User: The target is an N-acetyltransferase domain-containing protein.

Target sequence: MLQMLELRTVGAPLAGPLGEFFERLRAAGDERQFHPHPLDRAEADRRTRYDGRDLYYVLMDEARVIGYGMLRGWDEGYDIPSLGIAVHPDERGKGLSRLIMLFLHAAAKRRGAGTVRLTVNADNATALRLYREIGYTLRDMGGGRLEGIIRL

Starting minibinder: MKKIEAKPYSEKMKSDLSFEDEILYIVRNENGKYQVILENKKGEKFLVPFESDSLEEVLKYALDLLFS

Predicted starting complex, target first:
């Protein structure tokens, strides 16, 4: 089977596919676990026009967005970026989250970050397992949320 | 296969690459194995000289090459 995956920054030509991806996440109810911003087409347009210091990436299978990754915090002057990821509901269980996180950690390191953080709902067992396997140290933030920290 | 138009990786192209502007492709090559192609912001494509049955291994190799 021929498979071509593409990892790239979010840009203007991708507003359509990104919007479809956000709508699929919302339709699946994924905003409970993943809510860095609204999950709609207007936000996809805004993400493709983003010109700040934070980093936004997509994982493409041909013309379709199947994964989305971000490193945020530099716009606000933080030295430790916060990592966020989402994988298309139909593409889960294939190791894509680990692949995207590997890429994001490399991107953070290239930016000079020695540490990456994330937050996650305490009831998200799948994500917690992944983050621990990768090497994040998790601590309780209260309110059903955990903070993860990894040194690069 | 799309990677046949890619040049071999070299140190010169490293200065033109970043994770902010570059495109990273993972393709199946003619041996049926995964391999990475890097595209810089000028549109030039470079073949990473490593193949594997594992997506994670080929990506790690490419990222390590870029960081070394």
């Amino acid at each position: 089977m021929l498979q071509m995956l593409e990892l790239r920054t979010v840009g203007a030509p991708l507003a359509g596919p990104l919007g479809e991806f956000f709508e699929r996440l919302r339709a699946a109810g994924d905003e409970r676990q993943f809510h860095p911003h609204p999950l709609d087409r207007a936000e996809a347009d805004r993400r493709t026009r983003y010109d700040g210091r934070d980093l936004y990436y997509v994982l493409m299978d041909e013309a379709r967005v199947i994964g989305y990754g971000m490193l945020r915090g530099w716009d606000e002057g933080y030295d430790i970026p916060s990592l966020g990821i989402a994988v298309h509901p139909d593409e889960r269980g294939k190791g894509l989250s680990r692949l995207i996180m590997l890429f994001l950690h490399a991107a953070a390191k290239r930016r000079g970050a020695g540490t990456v953080r994330l937050t996650v709902n305490a009831d998200n067992a799948t994500a917690l397992r992944l983050y621990r396997e990768i090497g994040y140290t998790l601590r309780d933030m209260g309110g059903g949320r955990l903070e993860g920290i990894i040194r690069l | 296969m799309k990677k046949i138009e890619a040049k071999p990786y070299s140190e010169k192209m490293k200065s033109d690459l970043s994770f902010e502007d570059e495109i990273l492709y993972i393709v199946r090559n003619e041996n049926g194995k995964y391999q990475v192609i890097l595209e810089n912001k000028k549109g030039e494509k470079f073949l990473v000289p490593f193949e594997s049955d594992s997506l994670e291994e080929v990506l790690k190799y490419a990222l390590d090459l870029l960081f070394s």

Expert: All structures and binding effects discussed here are inferred by computation, not measured.

User: Should D16S/E20Q/L55R be considered a downgrade from the starting design?

Expert: No, it is a predicted upgrade and becomes the template for further mutations. Binder Q20 loses the glutamate's salt bridge with target R111 but keeps its backbone hydrogen bond to target T9 and its contact with target L55. In the binder's second helix, R55 leaves target L5 for L99 and hydrogen-bonds to the backbone of target K94. Binder position 16 makes no lasting contact either way. No single mutation can take the credit.

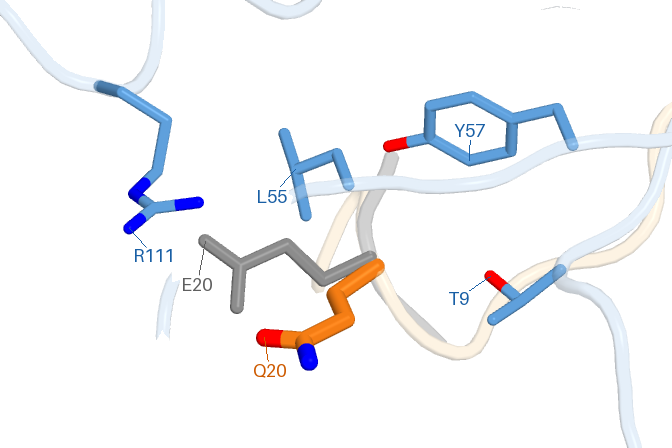
E20Q is shown with the old side chain in gray, the new one in orange, and target T9, L55, Y57 and R111 in blue. Throughout, dashed lines are the polar contacts of just the one model drawn; a bond that most other predictions lack is treated as absent in the text.

User: Would M1L/I4L/L24F be preferred over the template for engaging the target?

Expert: No, neither is predicted to bind better, so the template stays. Binder L1 loses target L2, and binder L4 trades target M1 and Q3, including a backbone hydrogen bond, for M4. In the binder's first strand, F24 stops packing against target L7 but retains its backbone bond there and its contact with target F103, which may be enough.

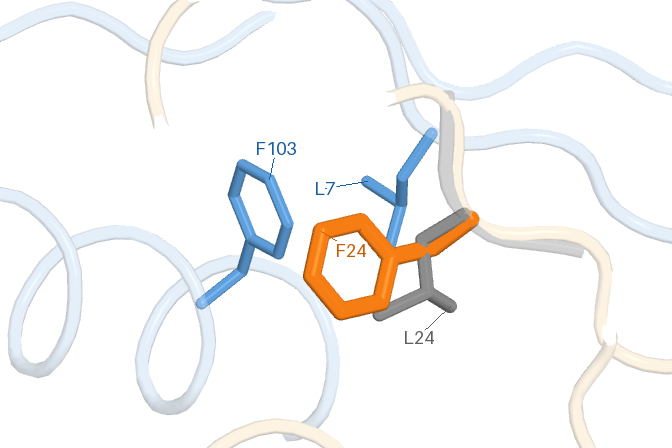
L24F is shown with target L7 and F103.

User: Does Q20K confer improved recognition of the target?

Expert: No, predicted recognition is unaffected, and Q20 stays. The lysine loses contact with target L55 and puts a positive charge near target R111. This loop position's hydrogen bond to target T9 survives, perhaps because a backbone bond depends little on the side chain.

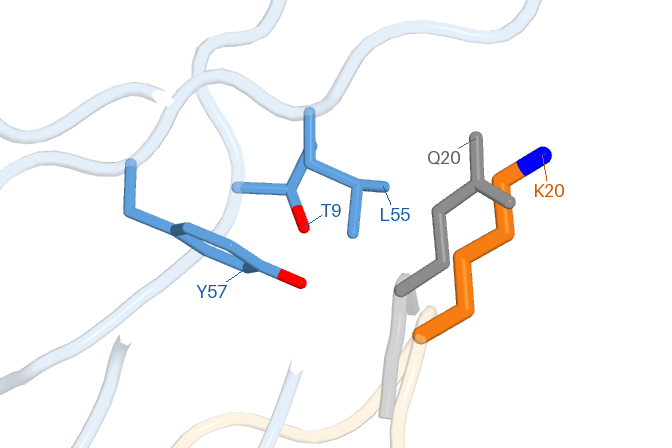
Q20K is shown with target T9, L55 and Y57.

User: How does I37V/L47R/L59N affect recognition?

Expert: Predicted recognition suffers badly, and the mutant is dropped. Binder L59 lies against L99 and L102 on a target helix, whereas N59 keeps only L99, adding a hydrogen bond to its backbone. A polar amide probably suits this greasy patch poorly. However, binder strand positions 37 and 47 also lose contact with target M1, which was faint for I37, so the blame may be shared.

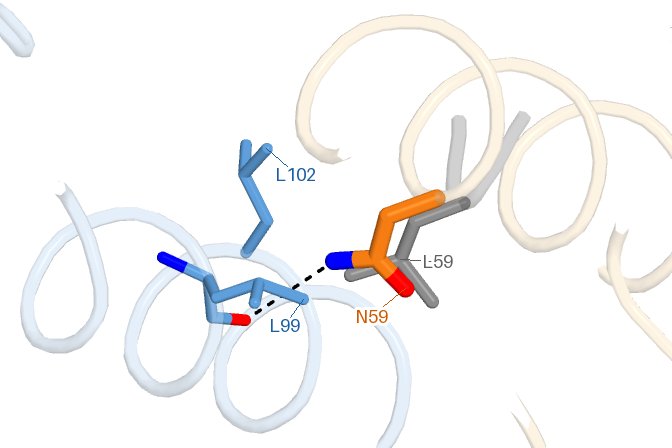
L59N is shown with target L99 and L102.

User: Label R55I as gain, loss or neutral for binding.

Expert: Neutral, by prediction, so R55 remains. Isoleucine cannot make the arginine's hydrogen bond to the backbone of target K94, but it still rests against target L99. That bond therefore seems dispensable.

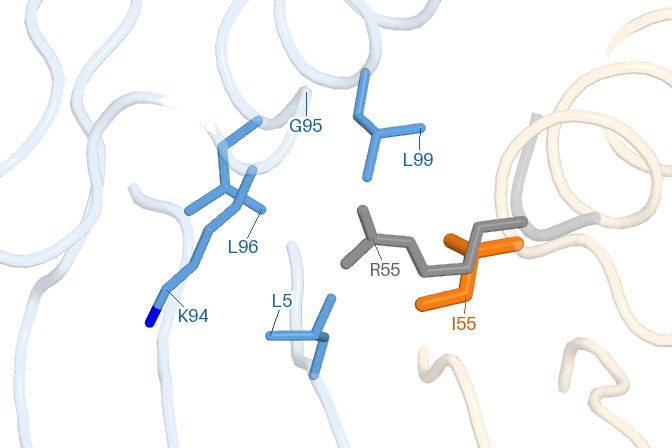
R55I is shown with target L5, K94 and L99.

User: Does L63V leave binding intact?

Expert: Yes, predicted binding is essentially untouched, and the template is unchanged. On the binder's second helix, the shorter valine no longer reaches target F103 but still meets L102 and A106. A smaller hydrophobic residue appears sufficient here.

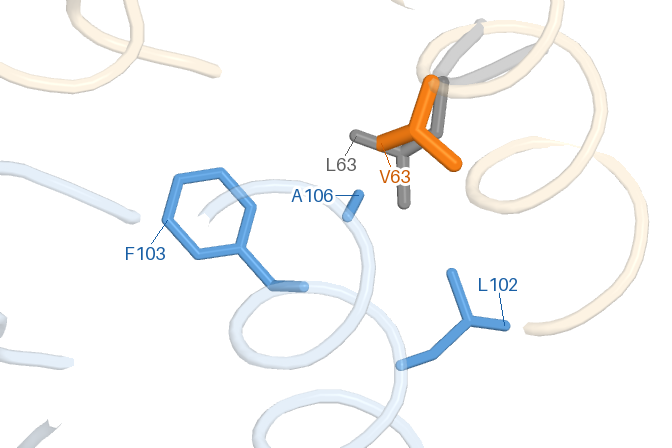
L63V is shown with target L102, F103 and A106.

User: Is D21Q a downgrade from the template?

Expert: No, it is computed to be a lateral move and is not kept. Binder D21 sits in a loop with no stable target contact, and glutamine only grazes target T9, so there is probably little to gain or lose.

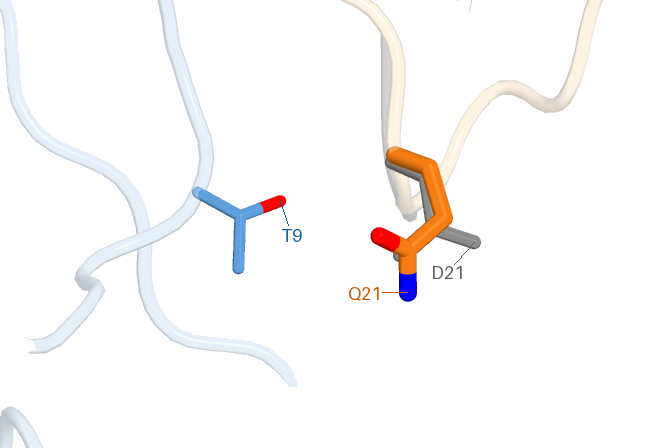
D21Q is shown with target T9.

User: Would I23M/Q35L/L59F be preferred over the template?

Expert: No, the template is predicted to bind better and stays. Binder M23 keeps target R8 but loses E6, while binder position 35 only brushes target M1 before and after. Binder F59 adds target F103 to L99 and L102, yet binder L24 stops packing against target L7. The larger ring may crowd its neighbors, or the loss at position 23 may be responsible.

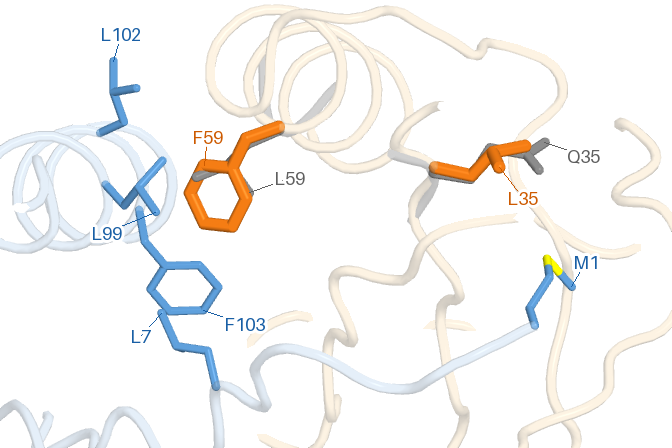
L59F and Q35L are shown with target M1, L7, L99, L102 and F103.

User: Does I23D/N29V/E56W improve recognition?

Expert: No, predicted recognition worsens sharply, and the mutant is discarded. The binder docks differently, with its D23 losing target E6 and R8 and its V29 losing target M1. Binder W56 adds target G95 and L99 to R98 and L102, but the wider contact does not rescue the design. Repulsion between binder D23 and target E6 is one possible cause.

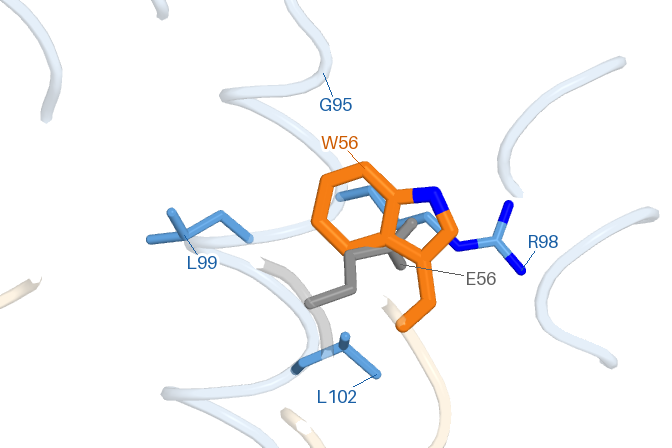
E56W is shown with target G95, R98, L99 and L102.

User: Can you help me understand the effect of L17K/S18M/R55Q on recognition?

Expert: Modelled recognition looks essentially the same, so the template holds. Binder K17 loses a faint contact with target R110, and binder M18 keeps one. Binder Q55, like isoleucine, retains target L99 without the bond to K94. Binder F19 gains backbone hydrogen bonds to target T9 and Y57, with no net benefit.

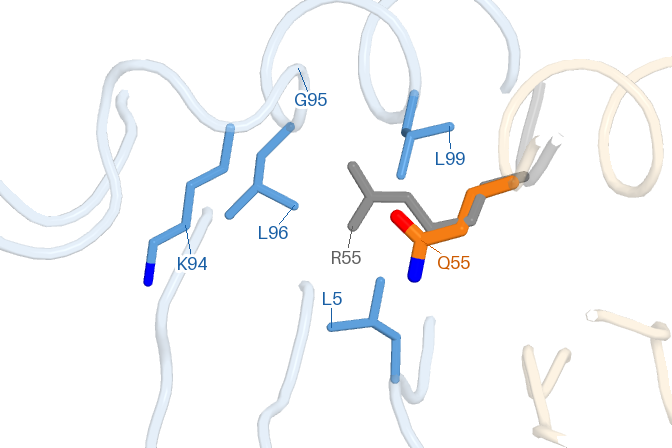
R55Q is shown with target L5, K94 and L99.

User: Is E56F a gain, a loss or neutral?

Expert: It is predicted to be neutral and is not adopted. Phenylalanine keeps the glutamate's contacts with target R98 and L102 and adds L99, while binder Q20 loses target L55. Extra hydrophobic surface at this helix position seems to offer little overall.

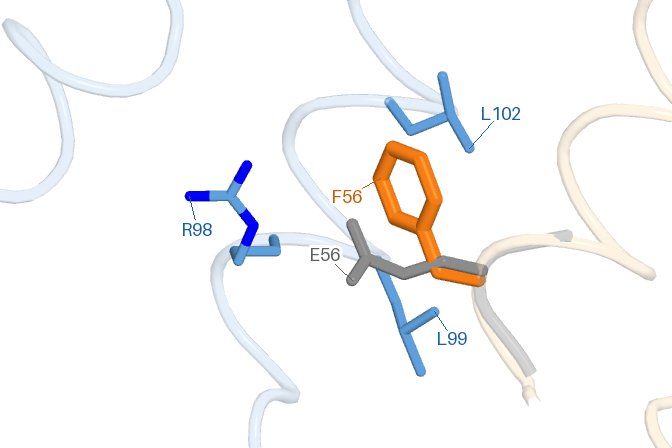
E56F is shown with target R98, L99 and L102.

User: Does S18G/F19S/L24N leave binding intact?

Expert: Yes, expected binding is about the same, and the template stays. Binder F19 lies against target F103, A106, A107 and R110, whereas serine only skims R110, and binder G18 makes no stable contact. Binder N24 leaves target L7 and F103 for E6 and R8, hydrogen-bonding to E6. The binder shifts so that its Y25 and D21 take over the backbone bonds to target L7 and T9, which may offset the losses.

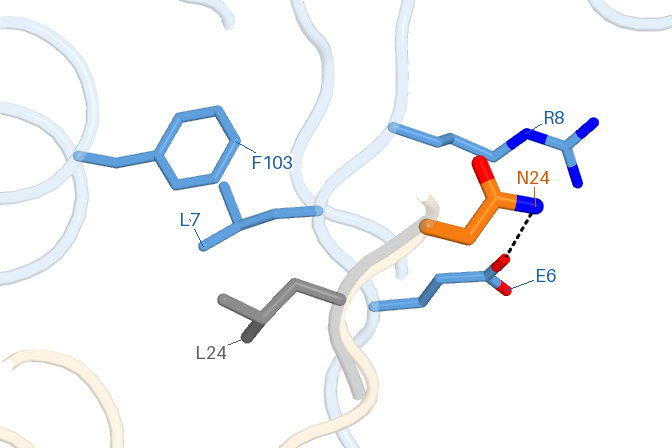
L24N is shown with target E6, L7, R8 and F103.

User: Should I23N count as a downgrade?

Expert: Yes, it is a predicted downgrade, so I23 stays. The isoleucine lies across E6 and R8 on the target strand. Asparagine keeps R8 but replaces the packing against E6 with a hydrogen bond. Charged side chains have nonpolar stems, and covering these with a branched, strand-favoring residue seems worth more than the new bond.

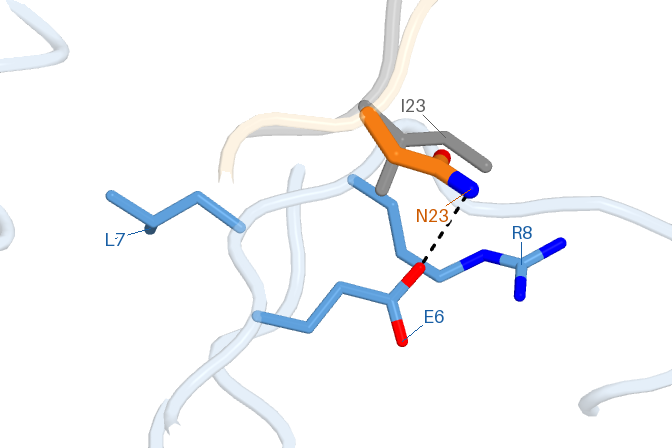
I23N is shown with target E6, L7 and R8.

User: Would E56Y engage the target better than the template?

Expert: No, the predictions favor neither, and E56 remains. Like phenylalanine, tyrosine adds target L99 to R98 and L102. Meanwhile, binder Q20 loses target L55 and binder L24 loses target F103, so the changes may cancel.

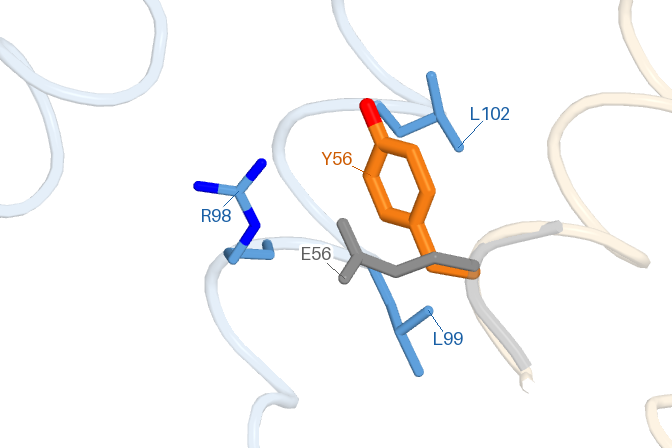
E56Y is shown with target R98, L99 and L102.

User: Does I26N confer better recognition?

Expert: No, computed recognition worsens, so I26 is retained. This binder strand residue pairs with the backbone of target M4 and L5 and presses its side chain against L5. Asparagine keeps only the backbone bond to L5, and binder R55 moves its hydrogen bond from target K94 to L2. The hydrophobic side chain probably helps hold the two strands together.

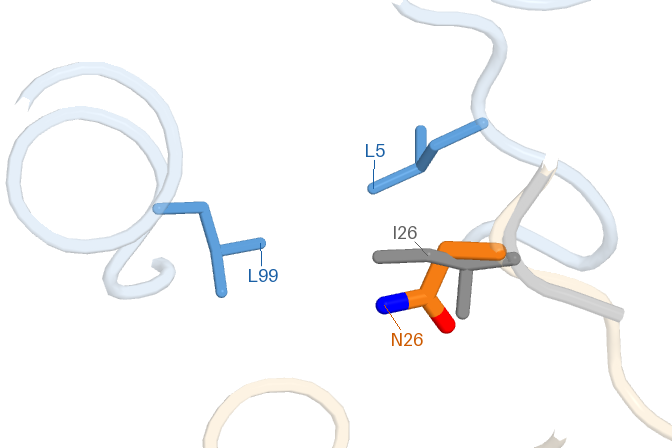
I26N is shown with target L5 and L99.

User: What does F19P do to recognition?

Expert: Predicted recognition improves, and this mutant becomes the template. Proline gives up target F103, A106 and A107, keeps R110, and gains a backbone hydrogen bond to target Y57. Target R110 also acquires a salt bridge with binder E22 and contact with binder L66, although binder F67 loses target A106. Proline's restricted backbone may set the loop in a shape that favors the new contacts.

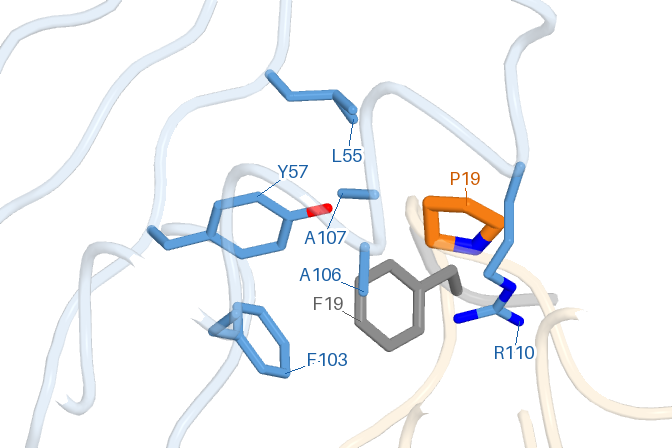
F19P is shown with target Y57, F103, A106, A107 and R110.

User: How would you label L17P/L47F/E56K: gain, loss or neutral?

Expert: A large predicted loss, so it is not kept. Binder P17 gains a backbone hydrogen bond to target R110, but the binder's E22 salt bridge and its P19 bond to target Y57 disappear. Binder F47 loses target M1, and binder K56 only grazes target L99 and L102, where glutamate sits firmly against L102. A second proline may distort the loop, though any of the three mutations could contribute.

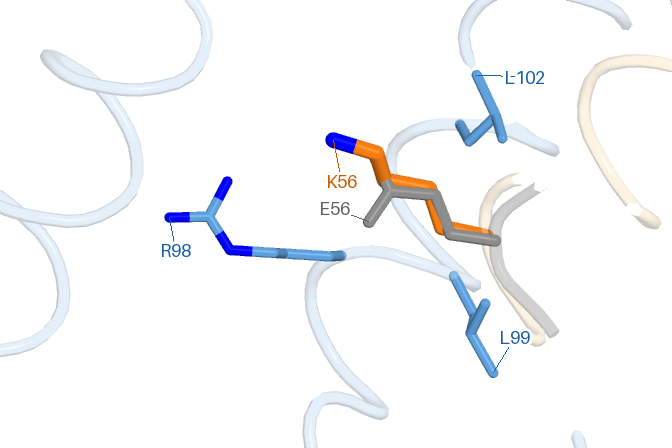
E56K is shown with target R98, L99 and L102.

User: Does S16D/P19F/E22I leave binding intact?

Expert: No, it impairs predicted binding, and the template stands. Binder F19 regains target F103, A106 and A107 but loses the bond to Y57. Binder I22 cannot form the salt bridge with target R110 and only brushes L7 and R8, while binder L66 also loses R110. Binder position 16 still has no lasting contact. This fits a benefit from proline, without isolating the salt bridge's value.

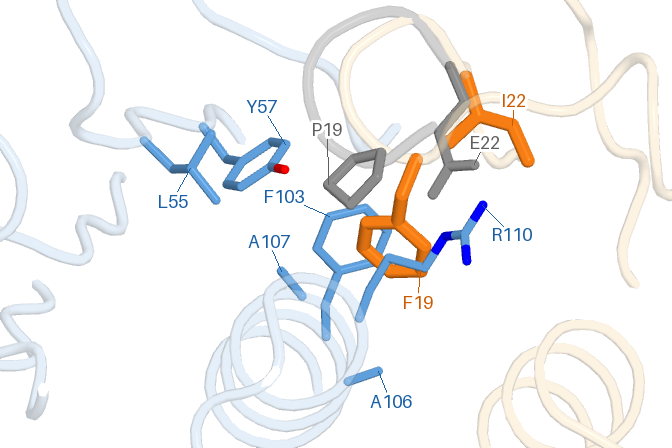
P19F and E22I are shown with target Y57, F103, A106, A107 and R110.

User: Which design is best overall?

Expert: The D16S/F19P/E20Q/L55R design, which is predicted to bind far better than the start.

Its sequence: MKKIEAKPYSEKMKSSLSPQDEILYIVRNENGKYQVILENKKGEKFLVPFESDSREEVLKYALDLLFS

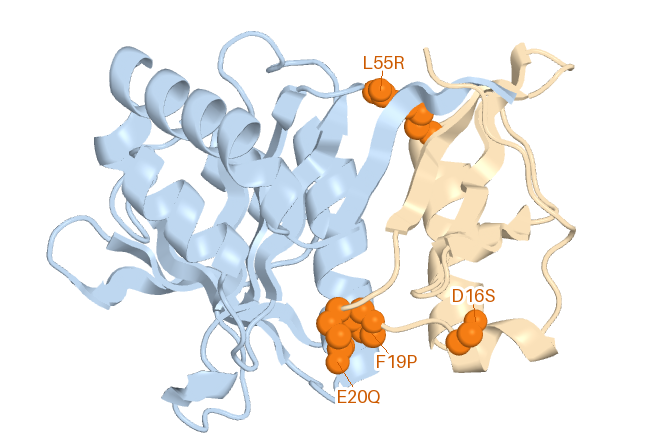
The final complex is shown with the target in pale blue, the binder in pale orange, and side chains that differ from the start as orange spheres.

User: What does this target want from a binder?

Expert: The predictions favor a binder strand paired along the target's N-terminal strand, with branched hydrophobic residues at binder positions 23 and 26 covering target E6, R8 and L5. Asparagine is disfavored at both. In the preceding binder loop, they favor proline at 19, accompanied by E22 reaching target R110, and accept glutamine or lysine at 20.

Against target L99, L102 and A106, they favor a hydrophobic helix face, with leucine at binder position 59 and leucine or valine at 63. Binder position 55 accepts arginine, isoleucine or glutamine, and 56 accepts glutamate, phenylalanine or tyrosine. Replacing binder L47 or L59, or putting tryptophan or lysine at 56, looks risky, although that evidence comes only from combined mutations. Added bulk or an extra hydrogen bond does not by itself improve predicted binding.